# Fitting a minibinder to an ArsR-type helix-turn-helix protein

The target is an HTH arsR-type domain-containing protein from Thermoplasmatales. Its site combines helices bearing charged and nonpolar side chains with neighbouring strands and loops.

Target sequence: MVLKDLSSKVNVLFKEIDESLDTVRRHLSIVQTLLKDQPAGIIKISKLTGLAEHKIRYSLRILEKDGIIIPSKEGAMLSPDFIEDKNGIVEESSKIMQKCIELNDEIRKSFTGKK

Starting binder, 69 residues: MVTKREFNRLYSEPAVKELKRKYPKWSEKRLAEIVSDVTDYMEEEFEIDELMRNVEKMIMMYGKDGEDQ

Modelled complex:
Amino acid sequence: MVLKDLSSKVNVLFKEIDESLDTVRRHLSIVQTLLKDQPAGIIKISKLTGLAEHKIRYSLRILEKDGIIIPSKEGAMLSPDFIEDKNGIVEESSKIMQKCIELNDEIRKSFTGKK
Amino acid sequence: MVTKREFNRLYSEPAVKELKRKYPKWSEKRLAEIVSDVTDYMEEEFEIDELMRNVEKMIMMYGKDGEDQ
């Protein structure tokens, strides 16, 4: 079946944001695991999240570079500075949601035939 | 600047060999996977010491569960 070919234009329009959302979900699942069970090693995180080790290695690298996690001899931990500023994460998420709402409005204008 | 084969010979293979010596209870496969991932993360140019520091940071984030069973 070739439904993918017929829908490829729509997939191209949203492919990058869809992939970015998948990446954010992976980062978030690791942060959520650490909120509950830190310190946690990569194998424990893999068991709890179902993510392959290489996906976790990538996410931990990014999260560590941004100062969200710190390494320890017992595994990964959330940075105290990140935990202290957790309202900032919620606020940033809300700003992203607003951008998505505005994009949806533009799409609806373009494809419903209305003003 | 270097080919992937030349990079592996000059950096990745010696790094895995040294890591296996330093972490003998870790499987060579996992050490090689970590080295491969870290070299992919790193920028165009780096020193071997920087590679080793980043690999050992990743090893640390396994805790003691990274060792071969």
């Amino acid at each position: 079946m070739v439904l993918k070919d017929l829908s490829s234009k729509v997939n191209v329009l949203f492919k990058e944001i869809d992939e970015s959302l998948d990446t954010v979900r992976r980062h978030l699942s690791i942060v959520q695991t650490l909120l509950k069970d830190q310190p946690a090693g990569i194998i424990k995180i893999s068991k709890l999240t179902g993510l392959a080790e290489h996906k976790i290695r990538y996410s931990l690298r990014i999260l560590e570079k941004d100062g969200i996690i710190i390494p320890s001899k017992e595994g990964a931990m959330l940075s105290p500075d990140f935990i202290e500023d957790k309202n900032g994460i919620v606020e940033e998420s809300s700003k992203i949601m607003q951008k998505c709402i505005e994009l949806n409005d533009e799409i609806r204008k373009s494809f419903t035939g209305k003003k | 600047m270097v080919t992937k084969r030349e990079f592996n010979r000059l950096y990745s293979e010696p790094a895995v060999k040294e890591l296996k010596r330093k972490y003998p209870k870790w499987s060579e496969k996992r050490l090689a996977e970590i080295v491969s991932d870290v070299t992919d993360y790193m920028e165009e140019e780096f020193e071997i010491d920087e590679l080793m520091r980043n690999v050992e940071k990743m090893i640390m984030m396994y805790g003691k569960d990274g060792e071969d069973q």

All structures and binding effects here are computed, and only experiments could confirm them. Each mutant is made from, and compared with, the best design so far, called the reference. Mutations are always in the binder.

## 1. Met61→Phe

What happens when Met61, in helix 3, becomes phenylalanine? The modelled interface improves. Methionine touches target Leu60 and Pro71 and shares a backbone hydrogen bond with Ile42. Phenylalanine keeps all this and also lies against target Ile42, Glu64, Ile69, Ile70 and Ala76, apparently filling a largely nonpolar pocket between helices and strands. This mutant becomes the reference.

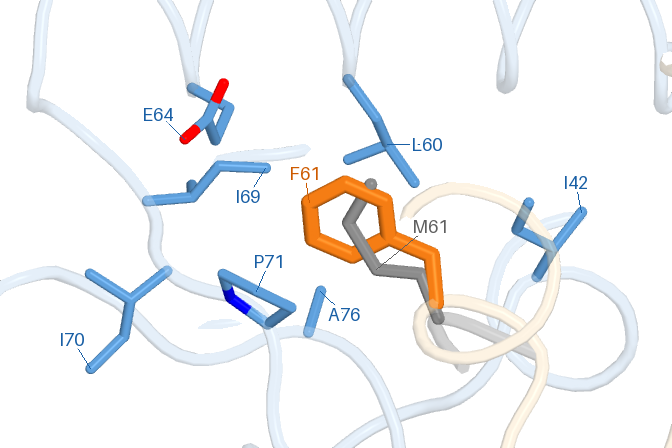
Met61→Phe, with the old side chain gray, the new one orange, and target residues including Ile42, Leu60 and Pro71 blue. In every panel, a dashed line is a polar contact in that particular model; the text goes by what most predictions agree on, which may be fewer bonds.

## 2. Tyr41→Asn

How does a smaller asparagine fare in place of Tyr41, in helix 2? Predicted binding is improved, and the mutation is kept. Tyrosine rests against target Tyr58 and Arg61. Asparagine gives up Tyr58 but stays against Arg61 and hydrogen-bonds to it, which may contribute to the gain.

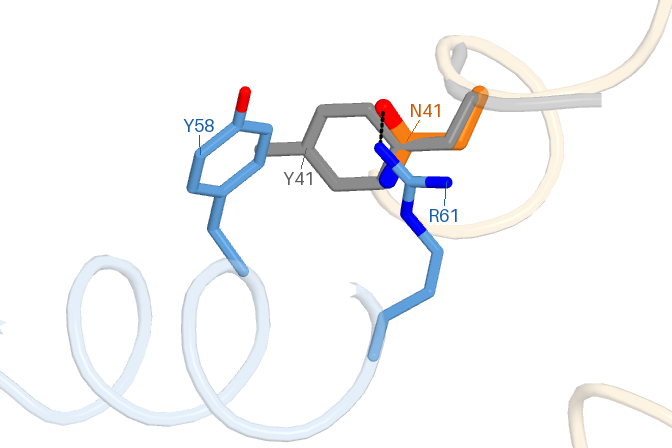
Tyr41→Asn beside target Tyr58 and Arg61.

## 3. Asp68→Glu

Does lengthening loop residue Asp68 to glutamate matter? Predicted binding is essentially unchanged, so the reference stays. Neither acid makes lasting contact with the target. Binder Asn41 loses its hydrogen bond to target Arg61, suggesting that this bond alone is not decisive.

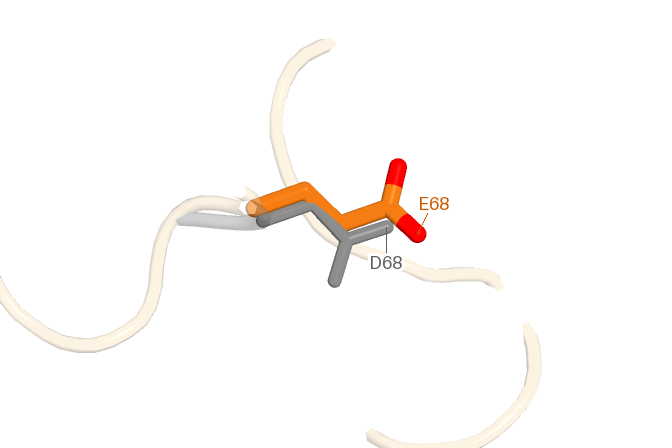
Asp68→Glu, with no target residue close enough to draw.

## 4. Asp37→Glu

What about the same lengthening at Asp37, in helix 2? The modelled interface holds level, and aspartate is retained. Either acid forms a salt bridge with target Arg57. Glutamate adds close contact with that arginine, and binder Glu33 gains a bridge to it, without evident benefit.

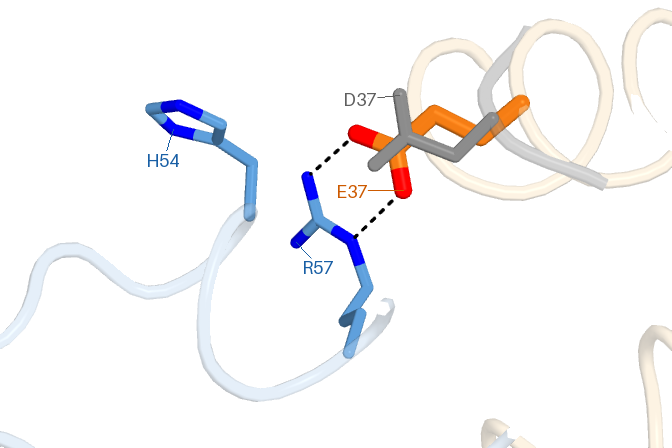
Asp37→Glu near target His54 and Arg57.

## 5. Phe61→Arg

What does arginine do in place of Phe61? It is predicted to weaken binding greatly, so phenylalanine stays. Arginine keeps the backbone bond but loses target Ile69, Ile70, Pro71 and Ala76. It forms a salt bridge with target Glu64 while binder Lys57 loses its own, so the pocket's nonpolar contacts seem to be spent on merely exchanging one charge pair for another.

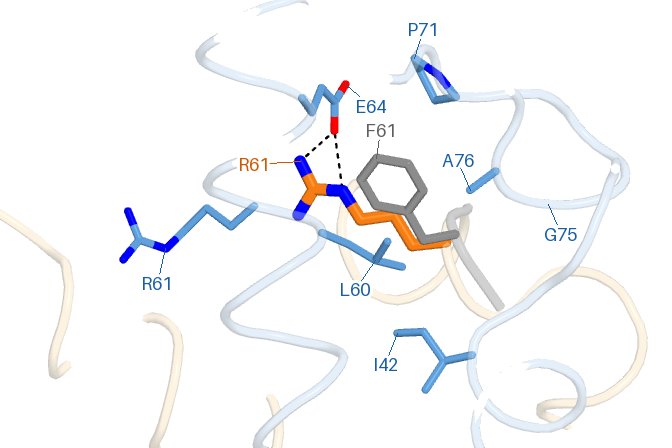
Phe61→Arg among target Ile42, Leu60, Glu64 and Pro71.

## 6. Glu18→Arg

And if a charge in helix 1 is reversed, with Glu18→Arg? Predicted binding remains about the same, and the reference stands. Neither side chain steadily engages the target, which probably explains the indifference.

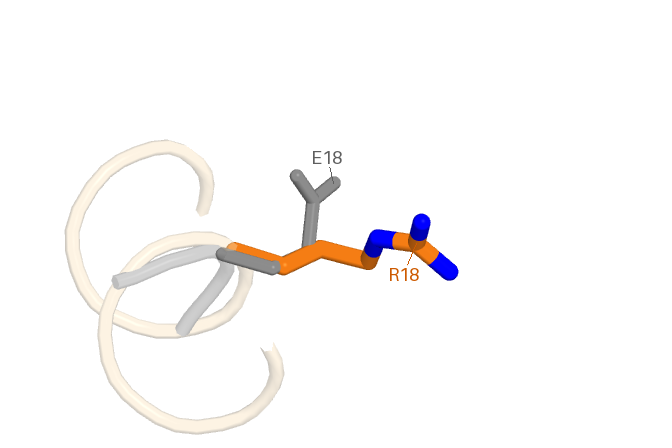
Glu18→Arg, with no target residue nearby.

## 7. Arg30→Lys

How does lysine compare with Arg30, in helix 2? The modelled interface is about as good, and the mutation is not adopted. Both form a salt bridge with target Glu53, so either positive group appears to serve. Binder Asn41 again loses its hydrogen bond, this time gaining contact with target Tyr58.

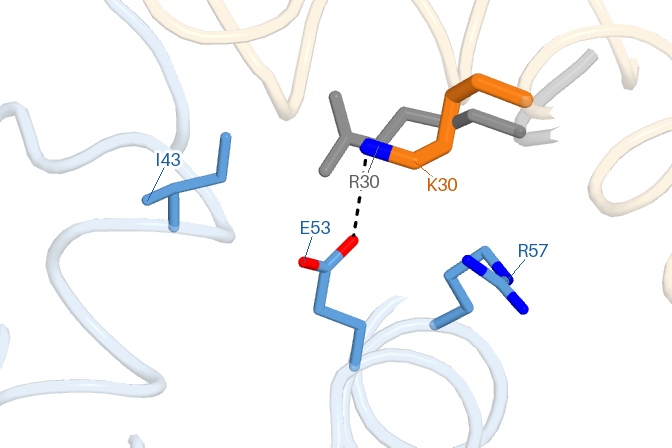
Arg30→Lys with target Ile43, Glu53 and Arg57.

## 8. Tyr62→Lys

What follows when Tyr62, in helix 3, becomes lysine? Predicted binding is sharply reduced, and tyrosine stays. Its ring lies against target Ile42 and Ile43, and it hydrogen-bonds to Glu53 and Arg57. The lysine mutant cannot be placed reliably on the target, so we can only infer that this mix of ring and polar tip is missed.

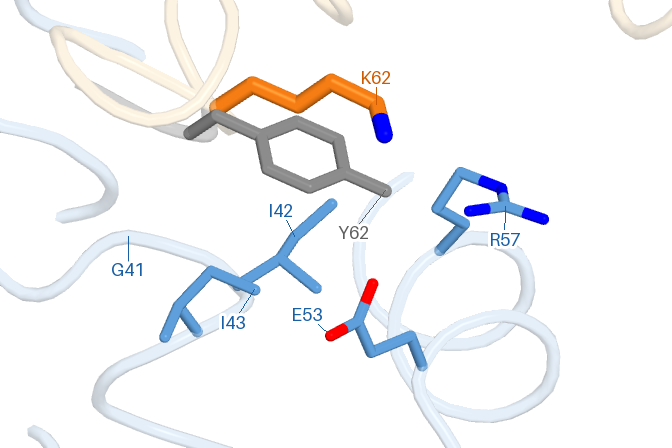
Tyr62→Lys with target Ile42, Ile43, Glu53 and Arg57.

## 9. Asn41→Trp

Back in helix 2, what if Asn41 grows into tryptophan? This is predicted to strengthen binding, giving a new reference. Asparagine reaches only target Arg61, whereas tryptophan spreads across Arg57, Tyr58 and Arg61 and hydrogen-bonds to Arg61 through its backbone. A broad aromatic ring plausibly suits the flat faces of arginine and tyrosine.

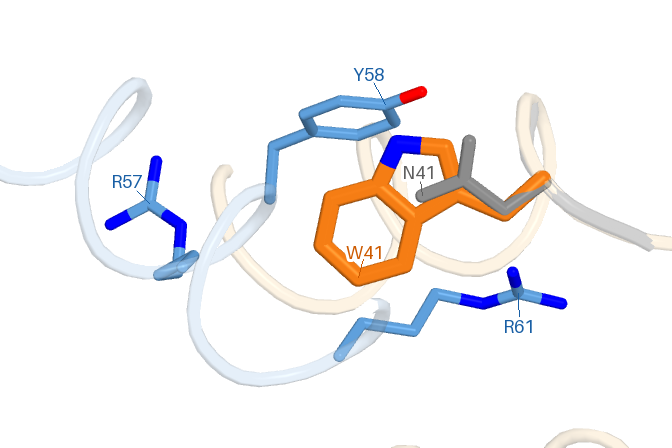
Asn41→Trp beside target Arg57, Tyr58 and Arg61.

## 10. Tyr62→Gln

How does glutamine, polar but uncharged, do in place of Tyr62? The modelled interface deteriorates badly, and the reference is retained. Glutamine preserves the hydrogen bonds to target Glu53 and Arg57 and the contact with Ile42, but loses Ile43. Binder Arg30 also comes near the like-charged target Arg57. Hydrogen bonds without the ring appear insufficient.

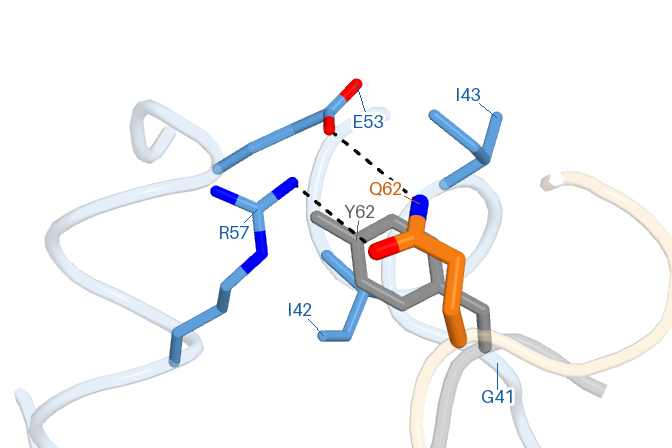
Tyr62→Gln among target Ile42, Ile43, Glu53 and Arg57.

## 11. Met60→Asn

What is the effect of asparagine at Met60, in helix 3? Predicted binding is reduced, so methionine remains. It lies along target Pro71 and Ser72, while the shorter, polar asparagine only grazes these and Gly75. Binder Phe61 also loses target Ile70. Nonpolar reach probably helps here.

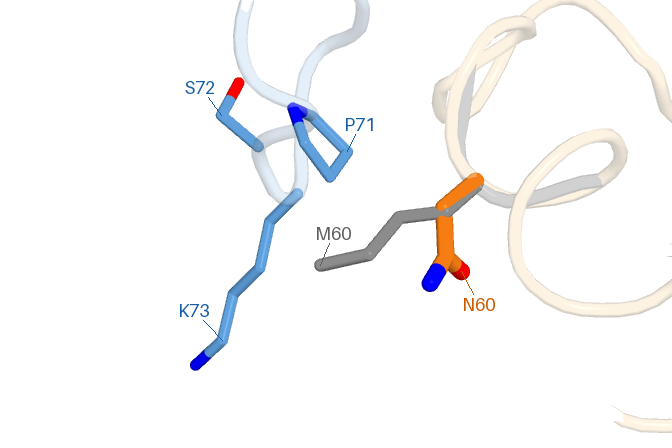
Met60→Asn near target Pro71, Ser72 and Lys73.

## 12. Trp41→His

Where does a different ring, histidine for Trp41, leave us? The modelled interface deteriorates, and tryptophan is kept. Histidine still meets target Tyr58 and Arg61 but lacks the Arg57 contact and the backbone hydrogen bond. Tyrosine shows the same pattern, suggesting that single rings cover this patch less well.

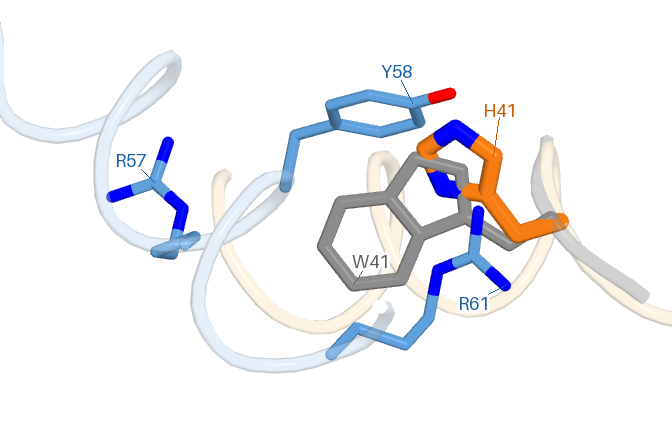
Trp41→His beside target Arg57, Tyr58 and Arg61.

## 13. Lys64→Ser

Does trimming loop residue Lys64 to serine make a difference? Predicted binding is effectively unchanged, and the reference stays. Both residues merely brush target Lys73, so there seems little to gain or lose.

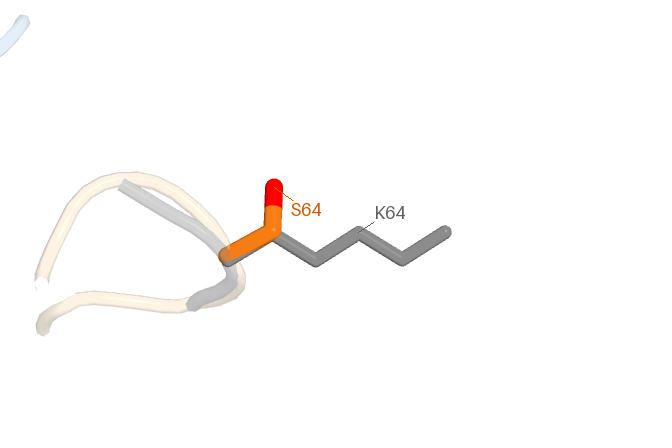
Lys64→Ser, with no target residue near enough to show.

## 14. Tyr62→Glu

What would a negative charge, glutamate, do at Tyr62? It is predicted to weaken binding severely and is discarded. No dependable bound arrangement emerges to compare with tyrosine's contacts. With lysine, glutamine and glutamate all faring poorly, the missing ring is the likeliest common cause.

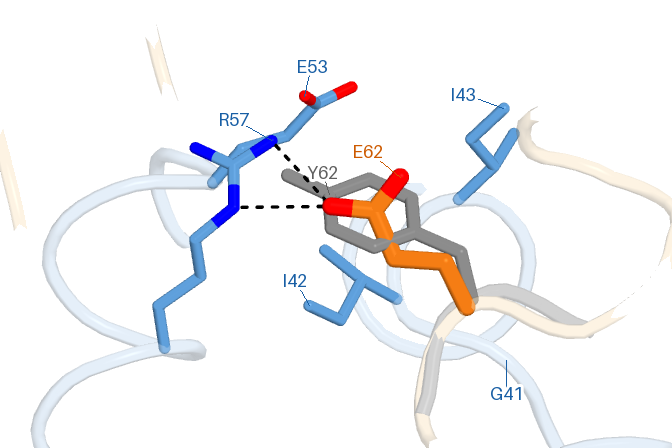
Tyr62→Glu with target Ile42, Ile43, Glu53 and Arg57.

## 15. Ile34→Phe

How does helix 2 respond when Ile34 becomes phenylalanine? Predicted binding is greatly reduced, so isoleucine stays. Both touch target Arg57. Binder Trp41 loses its backbone hydrogen bond and Phe61 loses target Ile70, although binder Tyr62 gains contacts. The ring may displace its neighbours, but the contacts do not clearly explain so large a loss.

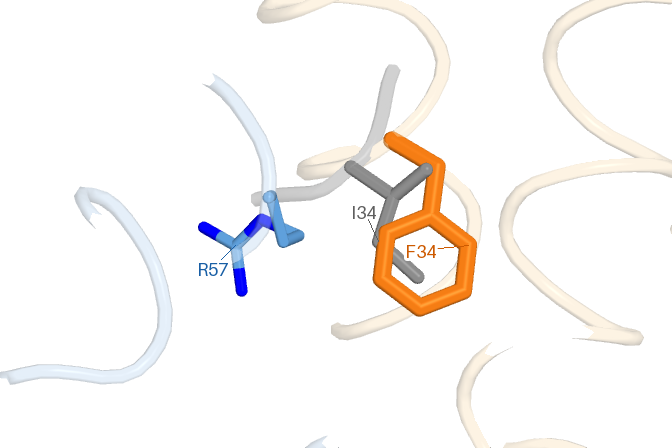
Ile34→Phe beside target Arg57.

## 16. Met58→Trp

What about tryptophan at Met58, in helix 3? The modelled interface deteriorates markedly, leaving the reference in place. Methionine touches target Arg57, and tryptophan adds Leu60 and Arg61. Yet binder Trp41 loses target Tyr58 and its hydrogen bond to Arg61, as though the two large rings compete for room.

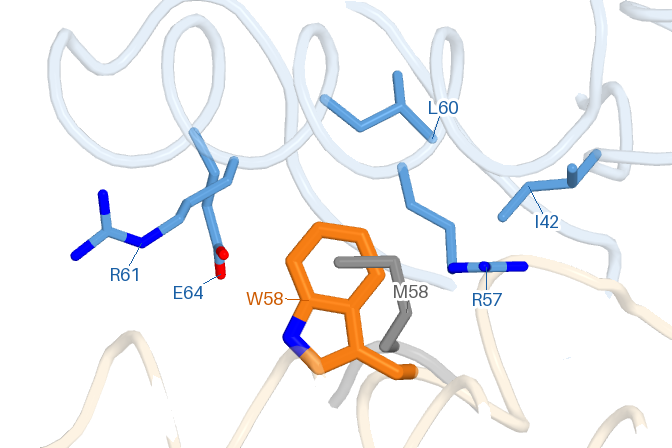
Met58→Trp among target Arg57, Leu60 and Arg61.

## 17. Asp65→Tyr

What happens if loop residue Asp65 becomes tyrosine? Predicted binding is strongly reduced, and aspartate is retained. It sits against target Ile43, whereas the mutant has no trustworthy placement. Crowding or an altered loop is possible, but the cause is unresolved.

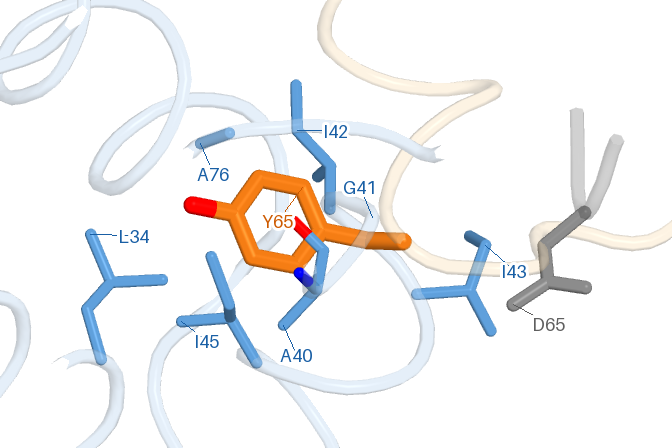
Asp65→Tyr laid onto the reference's pose, near target Gly41, Ile42 and Ile43.

## What the target wants

The best design is mutant 9, carrying Tyr41→Trp/Met61→Phe. Its interface is confidently modelled, and predicted binding is greatly improved over the start.

Final sequence: MVTKREFNRLYSEPAVKELKRKYPKWSEKRLAEIVSDVTDWMEEEFEIDELMRNVEKMIMFYGKDGEDQ

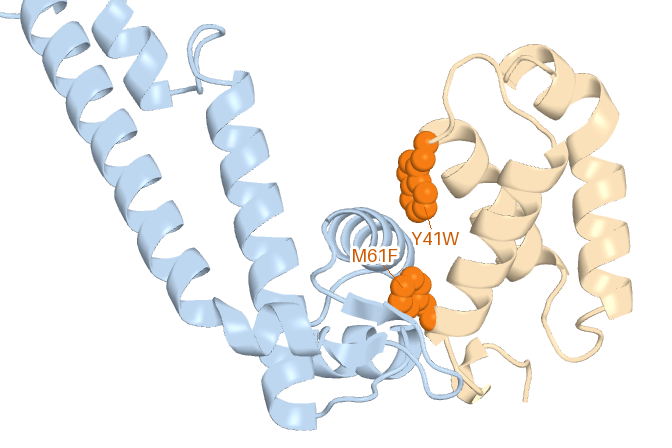
The final complex, with the target pale blue, the binder pale orange, and binder Trp41 and Phe61 as orange spheres.

The predictions favor three aromatic anchors on the binder: Phe61 in the pocket between the target's helices and strands, Trp41 across target Arg57, Tyr58 and Arg61, and Tyr62 joining the target's Ile42 and Ile43 to its Glu53 and Arg57. Around them, binder Met60 supplies nonpolar reach, while positive residues at 30 and 57 and an acid at 37 pair with target Glu53, Glu64 and Arg57, respectively.

They argue against replacing the rings at binder positions 61 and 62 with flexible polar or charged chains, shrinking 41 or 60, and putting bulky aromatics at 34, 58 or 65. The mutations tried at 18, 64 and 68, which have little target contact, leave predicted binding about where it is.